Designing a minibinder against 8-oxo-dGTP diphosphatase

The target is 8-oxo-dGTP diphosphatase from Alphaproteobacteria.

Target sequence: MVNKKPIVYVSTCAIIDSNDKILITSRENRNDFSNCWEFPGGKIEENETPEECLIRELKEEINIDVSNKCIAPIGFSSHEYKNFHIVLMLYVTRKWEGKLQANERNNLKWVSYNELKKHKMPEANSNFFPIIFELI

Starting binder sequence: MRPEIRIAMFAMLIKQLEFFLRNAGLSEEDYQAALAALRRANARGENPHQVFRPLRRFFLRNGRFPFFRRRRRR

Predicted structure:
Amino acid sequence: MVNKKPIVYVSTCAIIDSNDKILITSRENRNDFSNCWEFPGGKIEENETPEECLIRELKEEINIDVSNKCIAPIGFSSHEYKNFHIVLMLYVTRKWEGKLQANERNNLKWVSYNELKKHKMPEANSNFFPIIFELI
Amino acid sequence: MRPEIRIAMFAMLIKQLEFFLRNAGLSEEDYQAALAALRRANARGENPHQVFRPLRRFFLRNGRFPFFRRRRRR
């Protein structure tokens, strides 16, 4: 038996407000008590670009409309987990329309860069900290 | 970095380049030049993070993204 470890492609976003606070989210649908924070985003589907995925996920998860002219790719990360490899694309935006709020069972939190580093995050996400620091 | 992950990361960079061709005014000539450079870097086994950094500047300059921090404080 040969298990080929699948590659999962994910788009995420550093959403930065006018005070240089960064939005992070955690999911309430986990049954363990290990609260893990992440940048908003999700898995890229076969029929969409990474940017289309990001825009769709931001609308679905946090109720904002982001123009493709208001996002920019700032990095990517990869990490090997036991059962899959992840390739994670990071975008940045400082401009959106709509009232930012959770549409799913998740928590939203605005944090400074120093607070960001104190939160438990998947390694694929925390690899982005130096890149985000350069922007704030 | 494992070759399959390097190849996957370059494939995502190519998708980003295609996005800029379609949506951000990248000329066909610039697209083909950047695509050839990405394909060459991938064939040479280059680190995609090192290749991305100059492409990021290229994307930001040509994409006109004024919402980024306009100056850095020291």
């Amino acid at each position: 038996m040969v298990n080929k470890k699948p590659i999962v492609y994910v788009s995420t976003c550093a959403i930065i407000d006018s005070n240089d606070k960064i939005l992070i989210t955690s999911r309430e649908n986990r049954n363990d008590f290990s609260n893990c924070w992440e940048f908003p985003g999700g898995k890229i589907e076969e029929n969409e670009t990474p940017e289309e995925c990001l825009i769709r996920e931001l609308k679905e998860e946090i109720n904002i409309d982001v123009s493709n002219k208001c996002i920019a790719p700032i990095g990517f990360s990869s990490h090997e987990y036991k059962n899959f490899h992840i390739v994670l694309m990071l975008y940045v935006t400082r401009k959106w329309e709509g009232k930012l709020q959770a549409n799913e069972r998740n928590n939203l939190k605005w944090v400074s860069y120093n607070e960001l580093k104190k939160h438990k995050m998947p390694e694929a996400n925390s690899n982005f900290f130096p890149i985000i620091f350069e922007l704030i | 970095m494992r070759p399959e992950i390097r190849i996957a990361m370059f494939a995502m960079l190519i998708k980003q380049l295609e996005f800029f061709l379609r949506n951000a005014g990248l000329s066909e000539e610039d697209y083909q030049a950047a695509l050839a450079a990405l394909r060459r870097a991938n064939a040479r086994g280059e680190n995609p993070h090192q290749v991305f950094r100059p492409l990021r500047r290229f994307f930001l300059r040509n994409g006109r993204f004024p919402f980024f921090r306009r100056r850095r404080r020291r």

All structures and effects on binding described here are computed predictions, not measurements.

Problem. The starting binder is our first working design. Its F19, in helix 1, lies against target E51, and its F52, in helix 3, covers target strand residues I74, G75 and F76. What happens with F19->R and F52->Y?

Solution. The candidate underperforms in silico and has no reliable bound position. Arginine beside a glutamate looks appealing, but either it or the tyrosine hydroxyl may disturb the packing.

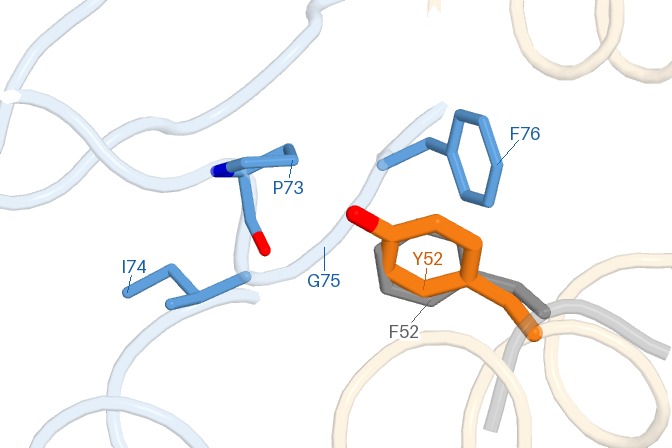
F52->Y near target I74, G75 and F76, with the old side chain gray, the new one orange and target residues blue. Only one of the repeated predictions is pictured each time, with dashes for its possible hydrogen bonds; the description keeps to bonds found in a majority of the models.

Problem. Binder M9, in helix 1, touches target F76 and S78, while P48 reaches the same F76 from binder helix 3. How do M9->G and P48->G fare?

Solution. They are predicted to weaken binding, and the binder's placement becomes uncertain. Glycine offers no side chain and loosens helices, so both packing and fold may suffer.

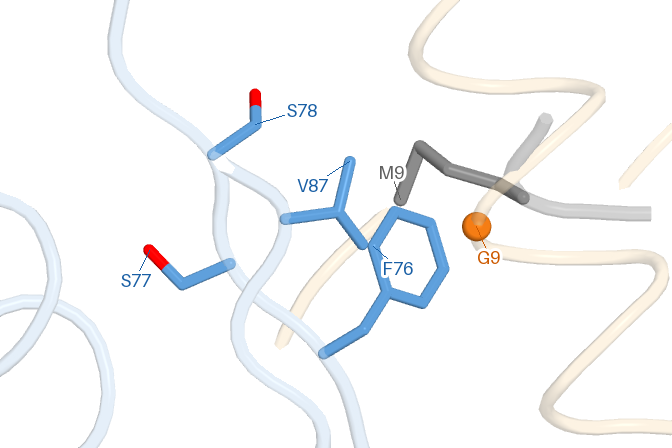
M9->G beside target F76, S77, S78 and V87.

Problem. Binder P48 and H49 both meet target F76 from helix 3. What do P48->R and H49->F do?

Solution. This pair underperforms in silico, leaving no dependable picture of the complex. Phenylalanine could suit an aromatic neighbor, but a long, charged arginine may fit poorly there. Their effects cannot be separated.

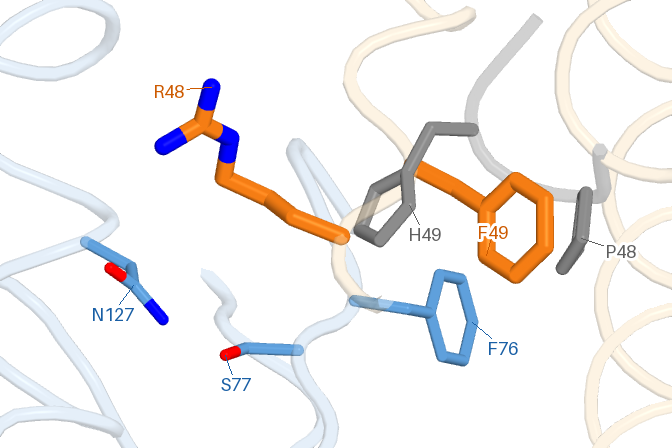
P48->R and H49->F with target F76, S77 and N127.

Problem. Return to binder F19, against target E51, and binder F52, over target I74 to F76. What if both stay hydrophobic, through F19->L and F52->M?

Solution. Predicted binding weakens, and no convincing arrangement emerges. Shape may matter as well as hydrophobicity, though we cannot say at which position.

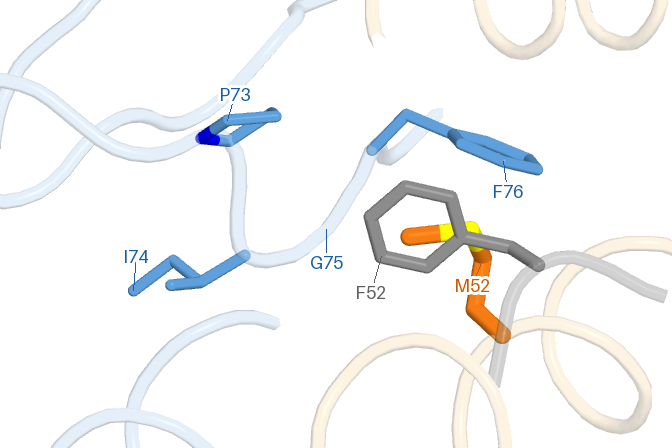
F52->M alongside target P73, I74, G75 and F76.

Problem. In binder helix 1, L13 touches target F76 and F19 touches target E51. Do L13->Y and F19->N help or hurt?

Solution. The candidate underperforms in silico and cannot be placed with certainty. Tyrosine may crowd target F76, or asparagine, a poor helix former, may be a weak substitute for the ring.

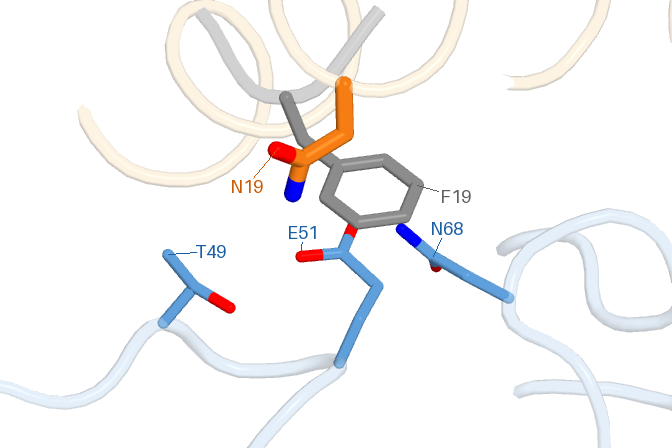
F19->N near target T49, E51 and N68.

Problem. Binder Q16, in helix 1, rests on target P73 and M89. In the binder's tail, F65 meets target K69, I71 and A72. What follows from Q16->K and F65->W?

Solution. Predicted binding is about unchanged, and the working design stays. The binder shifts, and neither new side chain keeps a consistent contact, so the local contacts do not explain the tie.

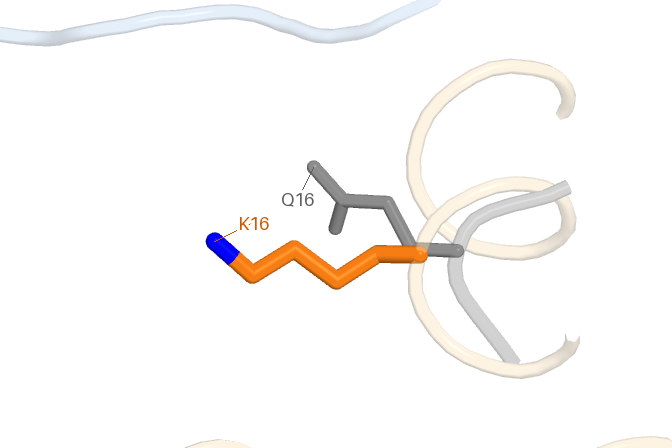
Q16->K, with the old binder laid onto the new pose and no target residue near enough to draw.

Problem. Along binder helix 1, I5 contacts target I7 and H85, and F20 contacts target P73. What would you expect of I5->L with F20->R?

Solution. The mutations are predicted to weaken binding, and the bound geometry is unresolved. Putting a charge against the nonpolar proline ring is a plausible cost, although leucine's different branching could also matter.

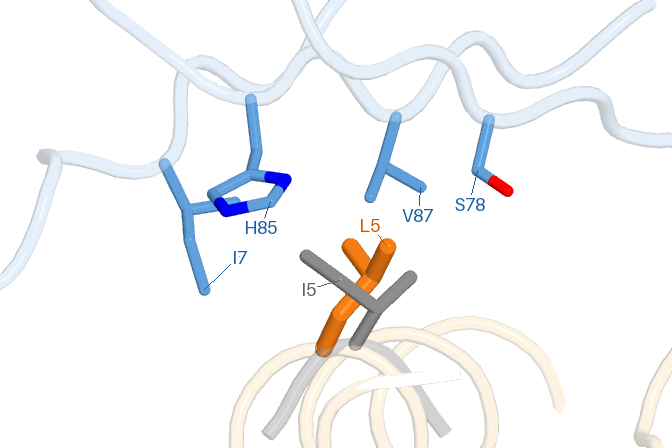
I5->L among target I7, S78, H85 and V87.

Problem. Binder Q16 holds a polar side chain against target P73 and M89. What does Q16->M do alone?

Solution. It performs about the same in silico and is not kept. Methionine touches the same residues, which suggests that a side chain of similar length serves equally well in this setting.

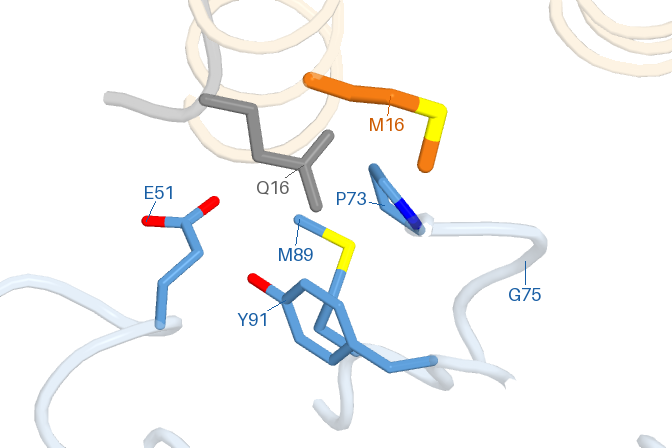
Q16->M with target P73, G75, M89 and Y91.

Problem. In binder helix 1, M12 touches target Y9, P50 and M89, and K15 touches target P50. How does a candidate with M12->F and K15->R compare?

Solution. It outperforms the start by a wide margin in silico and becomes the working design. F12 sits against target P73, G75, F76, M89 and Y91, while R15 keeps target P50 and forms a salt bridge with E51. Binder I5 gains target V87, and binder Q16 trades target M89 for a hydrogen bond to the P73 backbone. The ring probably fills a hydrophobic patch while arginine pairs with the nearby acid, but this comparison cannot divide the credit.

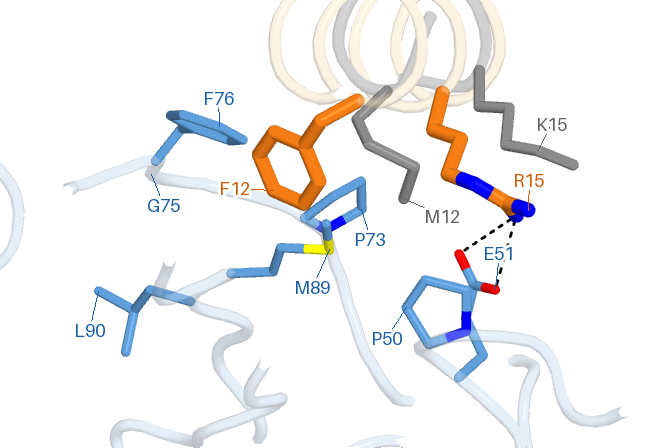
M12->F and K15->R near target P50, E51, P73, F76 and M89, with the old binder laid onto the new pose.

Problem. Binder A8, in helix 1, lies on target Y9, whereas tail residue R71 only grazes target L135. What comes of A8->G and R71->K?

Solution. Binding is predicted to weaken sharply. G8 hardly reaches target Y9, and K71 has no lasting partner. Losing alanine's methyl group and helix preference seems the likelier cause, though it is not tested alone.

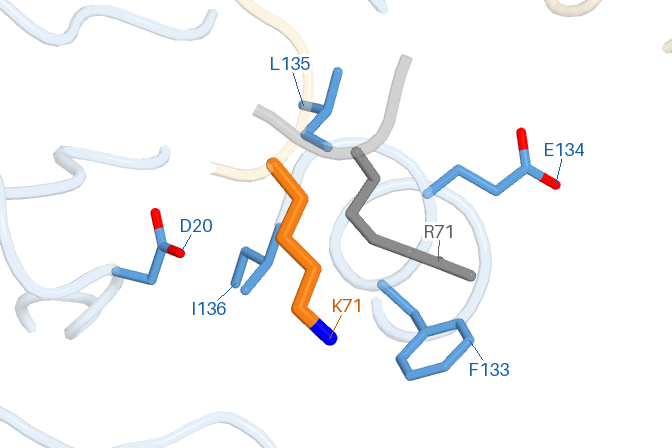
R71->K near target D20, E134, L135 and I136.

Problem. Binder R2, in the opening loop, now lies along target K4 and I7 and hydrogen bonds to the K5 backbone. Binder A8 still meets target Y9. What about R2->G with A8->S?

Solution. The candidate underperforms badly in silico, with no trustworthy docking. Glycine removes arginine's reach and serine adds polarity against an aromatic ring, either of which might loosen this end of the binder.

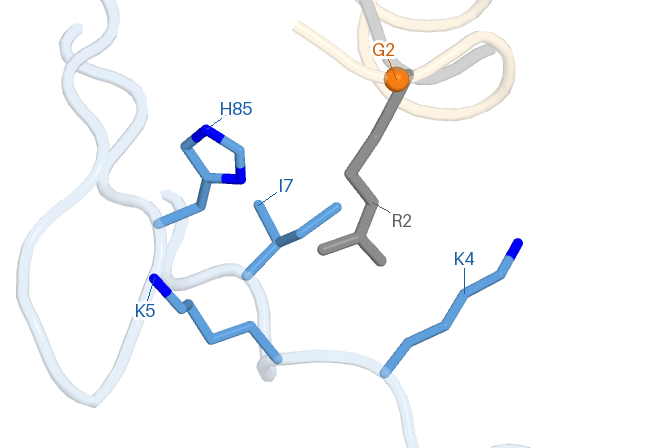
R2->G near target K4, K5, I7 and H85, with the variant laid onto the earlier design's pose.

Problem. Binder R2 and Q16 hydrogen bond to the target backbone, at K5 and P73 respectively. Where do R2->Y and Q16->L take us?

Solution. They are predicted to weaken binding greatly. Y2 lies against target H85 and L16 still touches target P73, but neither retains its hydrogen bond. Losing the hold on target K4, K5 and I7 may be responsible, as may the fit of the branched leucine.

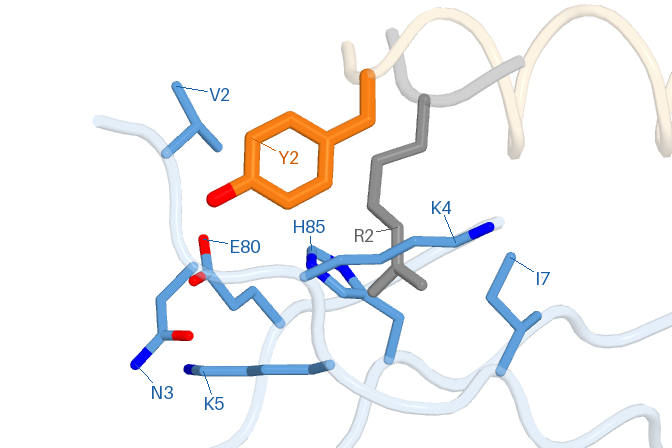
R2->Y with target K4, K5, I7, E80 and H85.

Problem. Binder F12 contacts target P73, G75, F76, M89 and Y91. What is the effect of F12->L alone?

Solution. The candidate falls far behind in silico. L12 touches only target Y9, and the binder shifts. Binder H49 gains a hydrogen bond to the target F76 backbone, but binder R2 loses target K5 and I7, and binder E4 loses its salt bridge to target K4. This isolates position 12 as important, probably because the broad ring seats the whole helix.

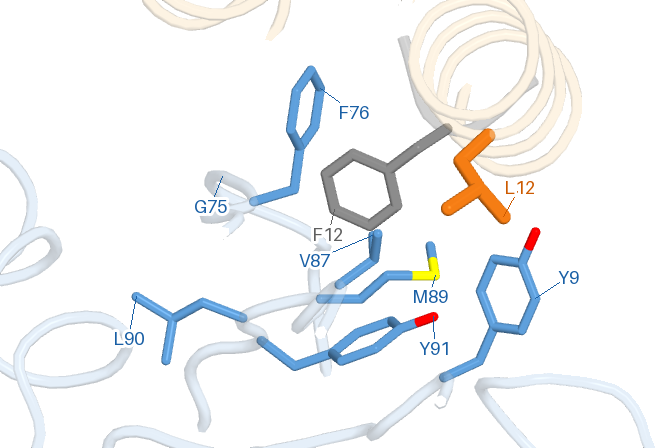
F12->L among target Y9, G75, F76, M89 and Y91.

Problem. Binder R15 touches target P50 and pairs with E51, while R72 in the binder's tail has no regular partner. How do R15->P and R72->E perform?

Solution. They underperform heavily in silico. Neither new residue holds the target, and the binder moves, bringing its F12 against target Y9 and I44 and breaking contacts made by its R2 and E4. Proline removes the salt bridge and probably distorts helix 1, though the tail's charge reversal may contribute.

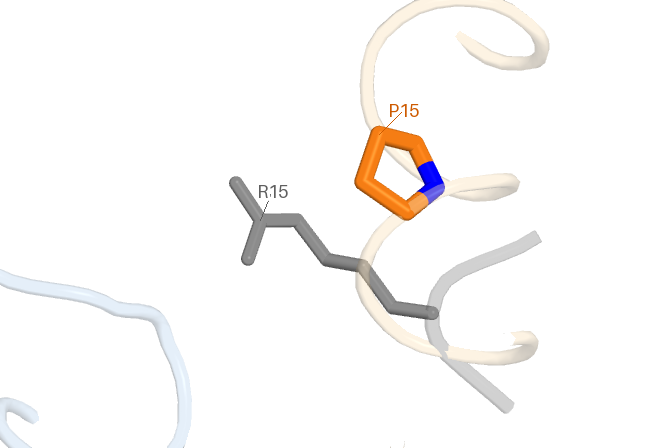
R15->P, with the old binder laid onto the new pose and no target residue within drawing range.

Problem. Binder Q16 touches target P73 and hydrogen bonds to its backbone. Binder R22, further along helix 1, makes no stable contact. What results from Q16->M with R22->E?

Solution. The pair is predicted to strengthen binding and joins the working design. M16 stays on target P73 without the hydrogen bond, E22 remains unpartnered, and the backbone of binder F67 gains a hydrogen bond to target R94. The bond from Q16 is evidently dispensable. Methionine made no difference earlier, so it may fit better alongside F12 and R15, or glutamate may ease repulsion within this arginine-rich binder.

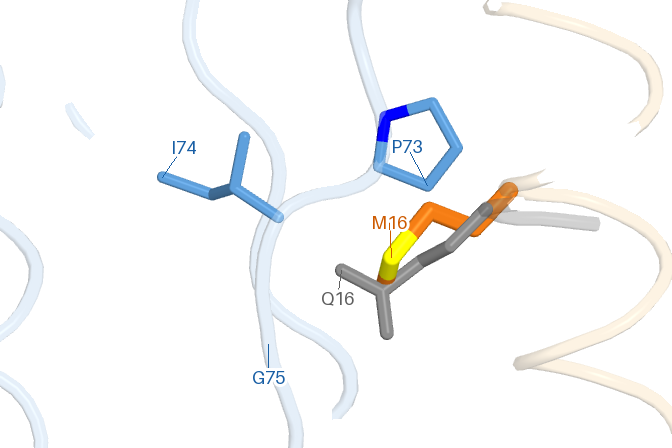
Q16->M beside target P73, I74 and G75.

Problem. Binder F52 now lies over target G75 and F76. What does F52->L do by itself?

Solution. It outperforms the working design in silico and is carried forward. L52 keeps the same partners, while binder R56 gains target I74 and binder F65 gains target C70. A compact, branched side chain may let its neighbors settle closer. Tyrosine and methionine here came with mutations of binder F19, so those results never established a need for phenylalanine at 52.

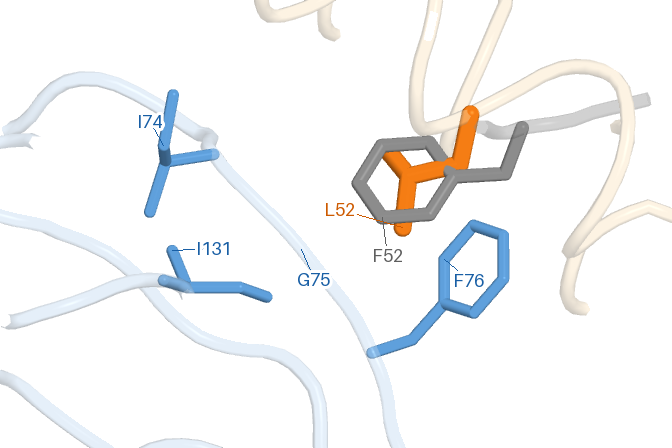
F52->L with target I74, G75, F76 and I131.

Problem. Binder F12 occupies the patch around target F76, M89 and Y91, and binder F19 now covers target K69, I71, A72 and P73. What is your guess for F12->Q and F19->H?

Solution. Binding is predicted to weaken. Q12 hydrogen bonds to target Y91 and the backbones of G75 and L90, but leaves P73, while H19 loses target I71. The new bonds may not repay the cost of stripping water from polar groups, although either mutation could account for the decline.

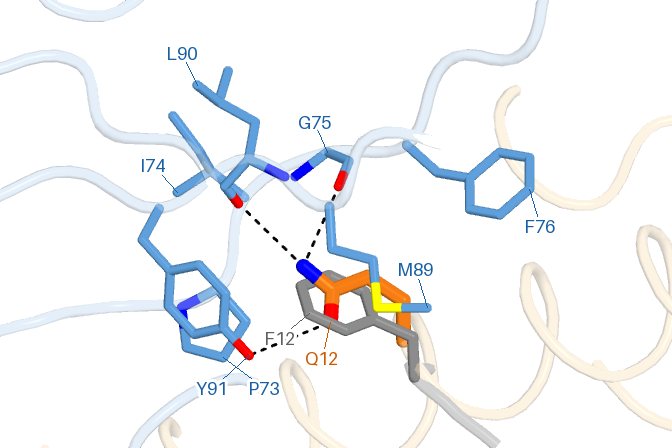
F12->Q among target G75, F76, M89, L90 and Y91.

Problem. Consider binder F19 alone, resting on target K69 and I71 to P73. How does F19->W fare?

Solution. It underperforms in silico and is set aside. W19 keeps those partners and hydrogen bonds to the backbones of target N68 and I71. Elsewhere, target F76 gains binder I5 and A8 but loses binder L13 and P48, and binder L52 leaves target G75. The larger ring may improve its own surroundings at the expense of the central packing.

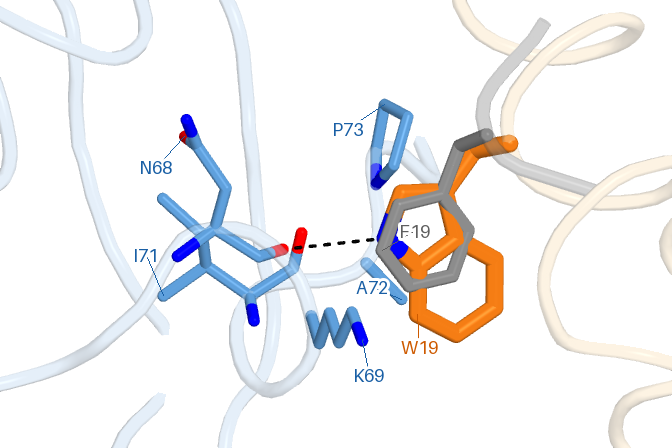
F19->W next to target N68, K69, I71, A72 and P73.

The best design overall carries M12->F, K15->R, Q16->M, R22->E and F52->L. It far outperforms the start in silico, and its interface is predicted with confidence.

Final binder sequence: MRPEIRIAMFAFLIRMLEFFLENAGLSEEDYQAALAALRRANARGENPHQVLRPLRRFFLRNGRFPFFRRRRRR

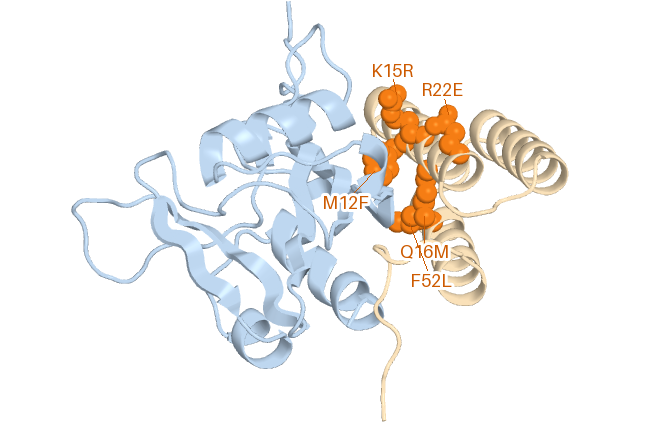
The whole final complex, with the target pale blue, the binder pale orange and side chains that differ from the start as orange spheres.

What, then, does this target want? The predictions favor closely fitted hydrophobic cover for its strand residues A72 to F76, M89 and Y91. The clearest evidence comes from single mutations: phenylalanine is preferred over leucine at binder position 12, phenylalanine over tryptophan at 19, and leucine over phenylalanine at 52. Binder M9, L13, P48 and H49 surround target F76, and methionine at 16 fits against target P73 and I74.

Around that center, the predictions favor arginine at binder position 15 opposite target E51, alanine at 8 against target Y9, and arginine at 2 reaching the target K5 backbone, although these preferences rest on paired mutations. The modelled rim also pairs binder E4 with target K4, binder R56 and R57 with target E134, and binder R70 with target D20. Binder F65, F67 and F68 extend the packing toward target C70, A72 and V92.

The predictions argue against glycine or proline in the contacting helices, against polar replacements for the central rings, and against bulk that disturbs neighboring contacts. Extra hydrogen bonds are a poor guide here, since candidates can gain them and still underperform in silico.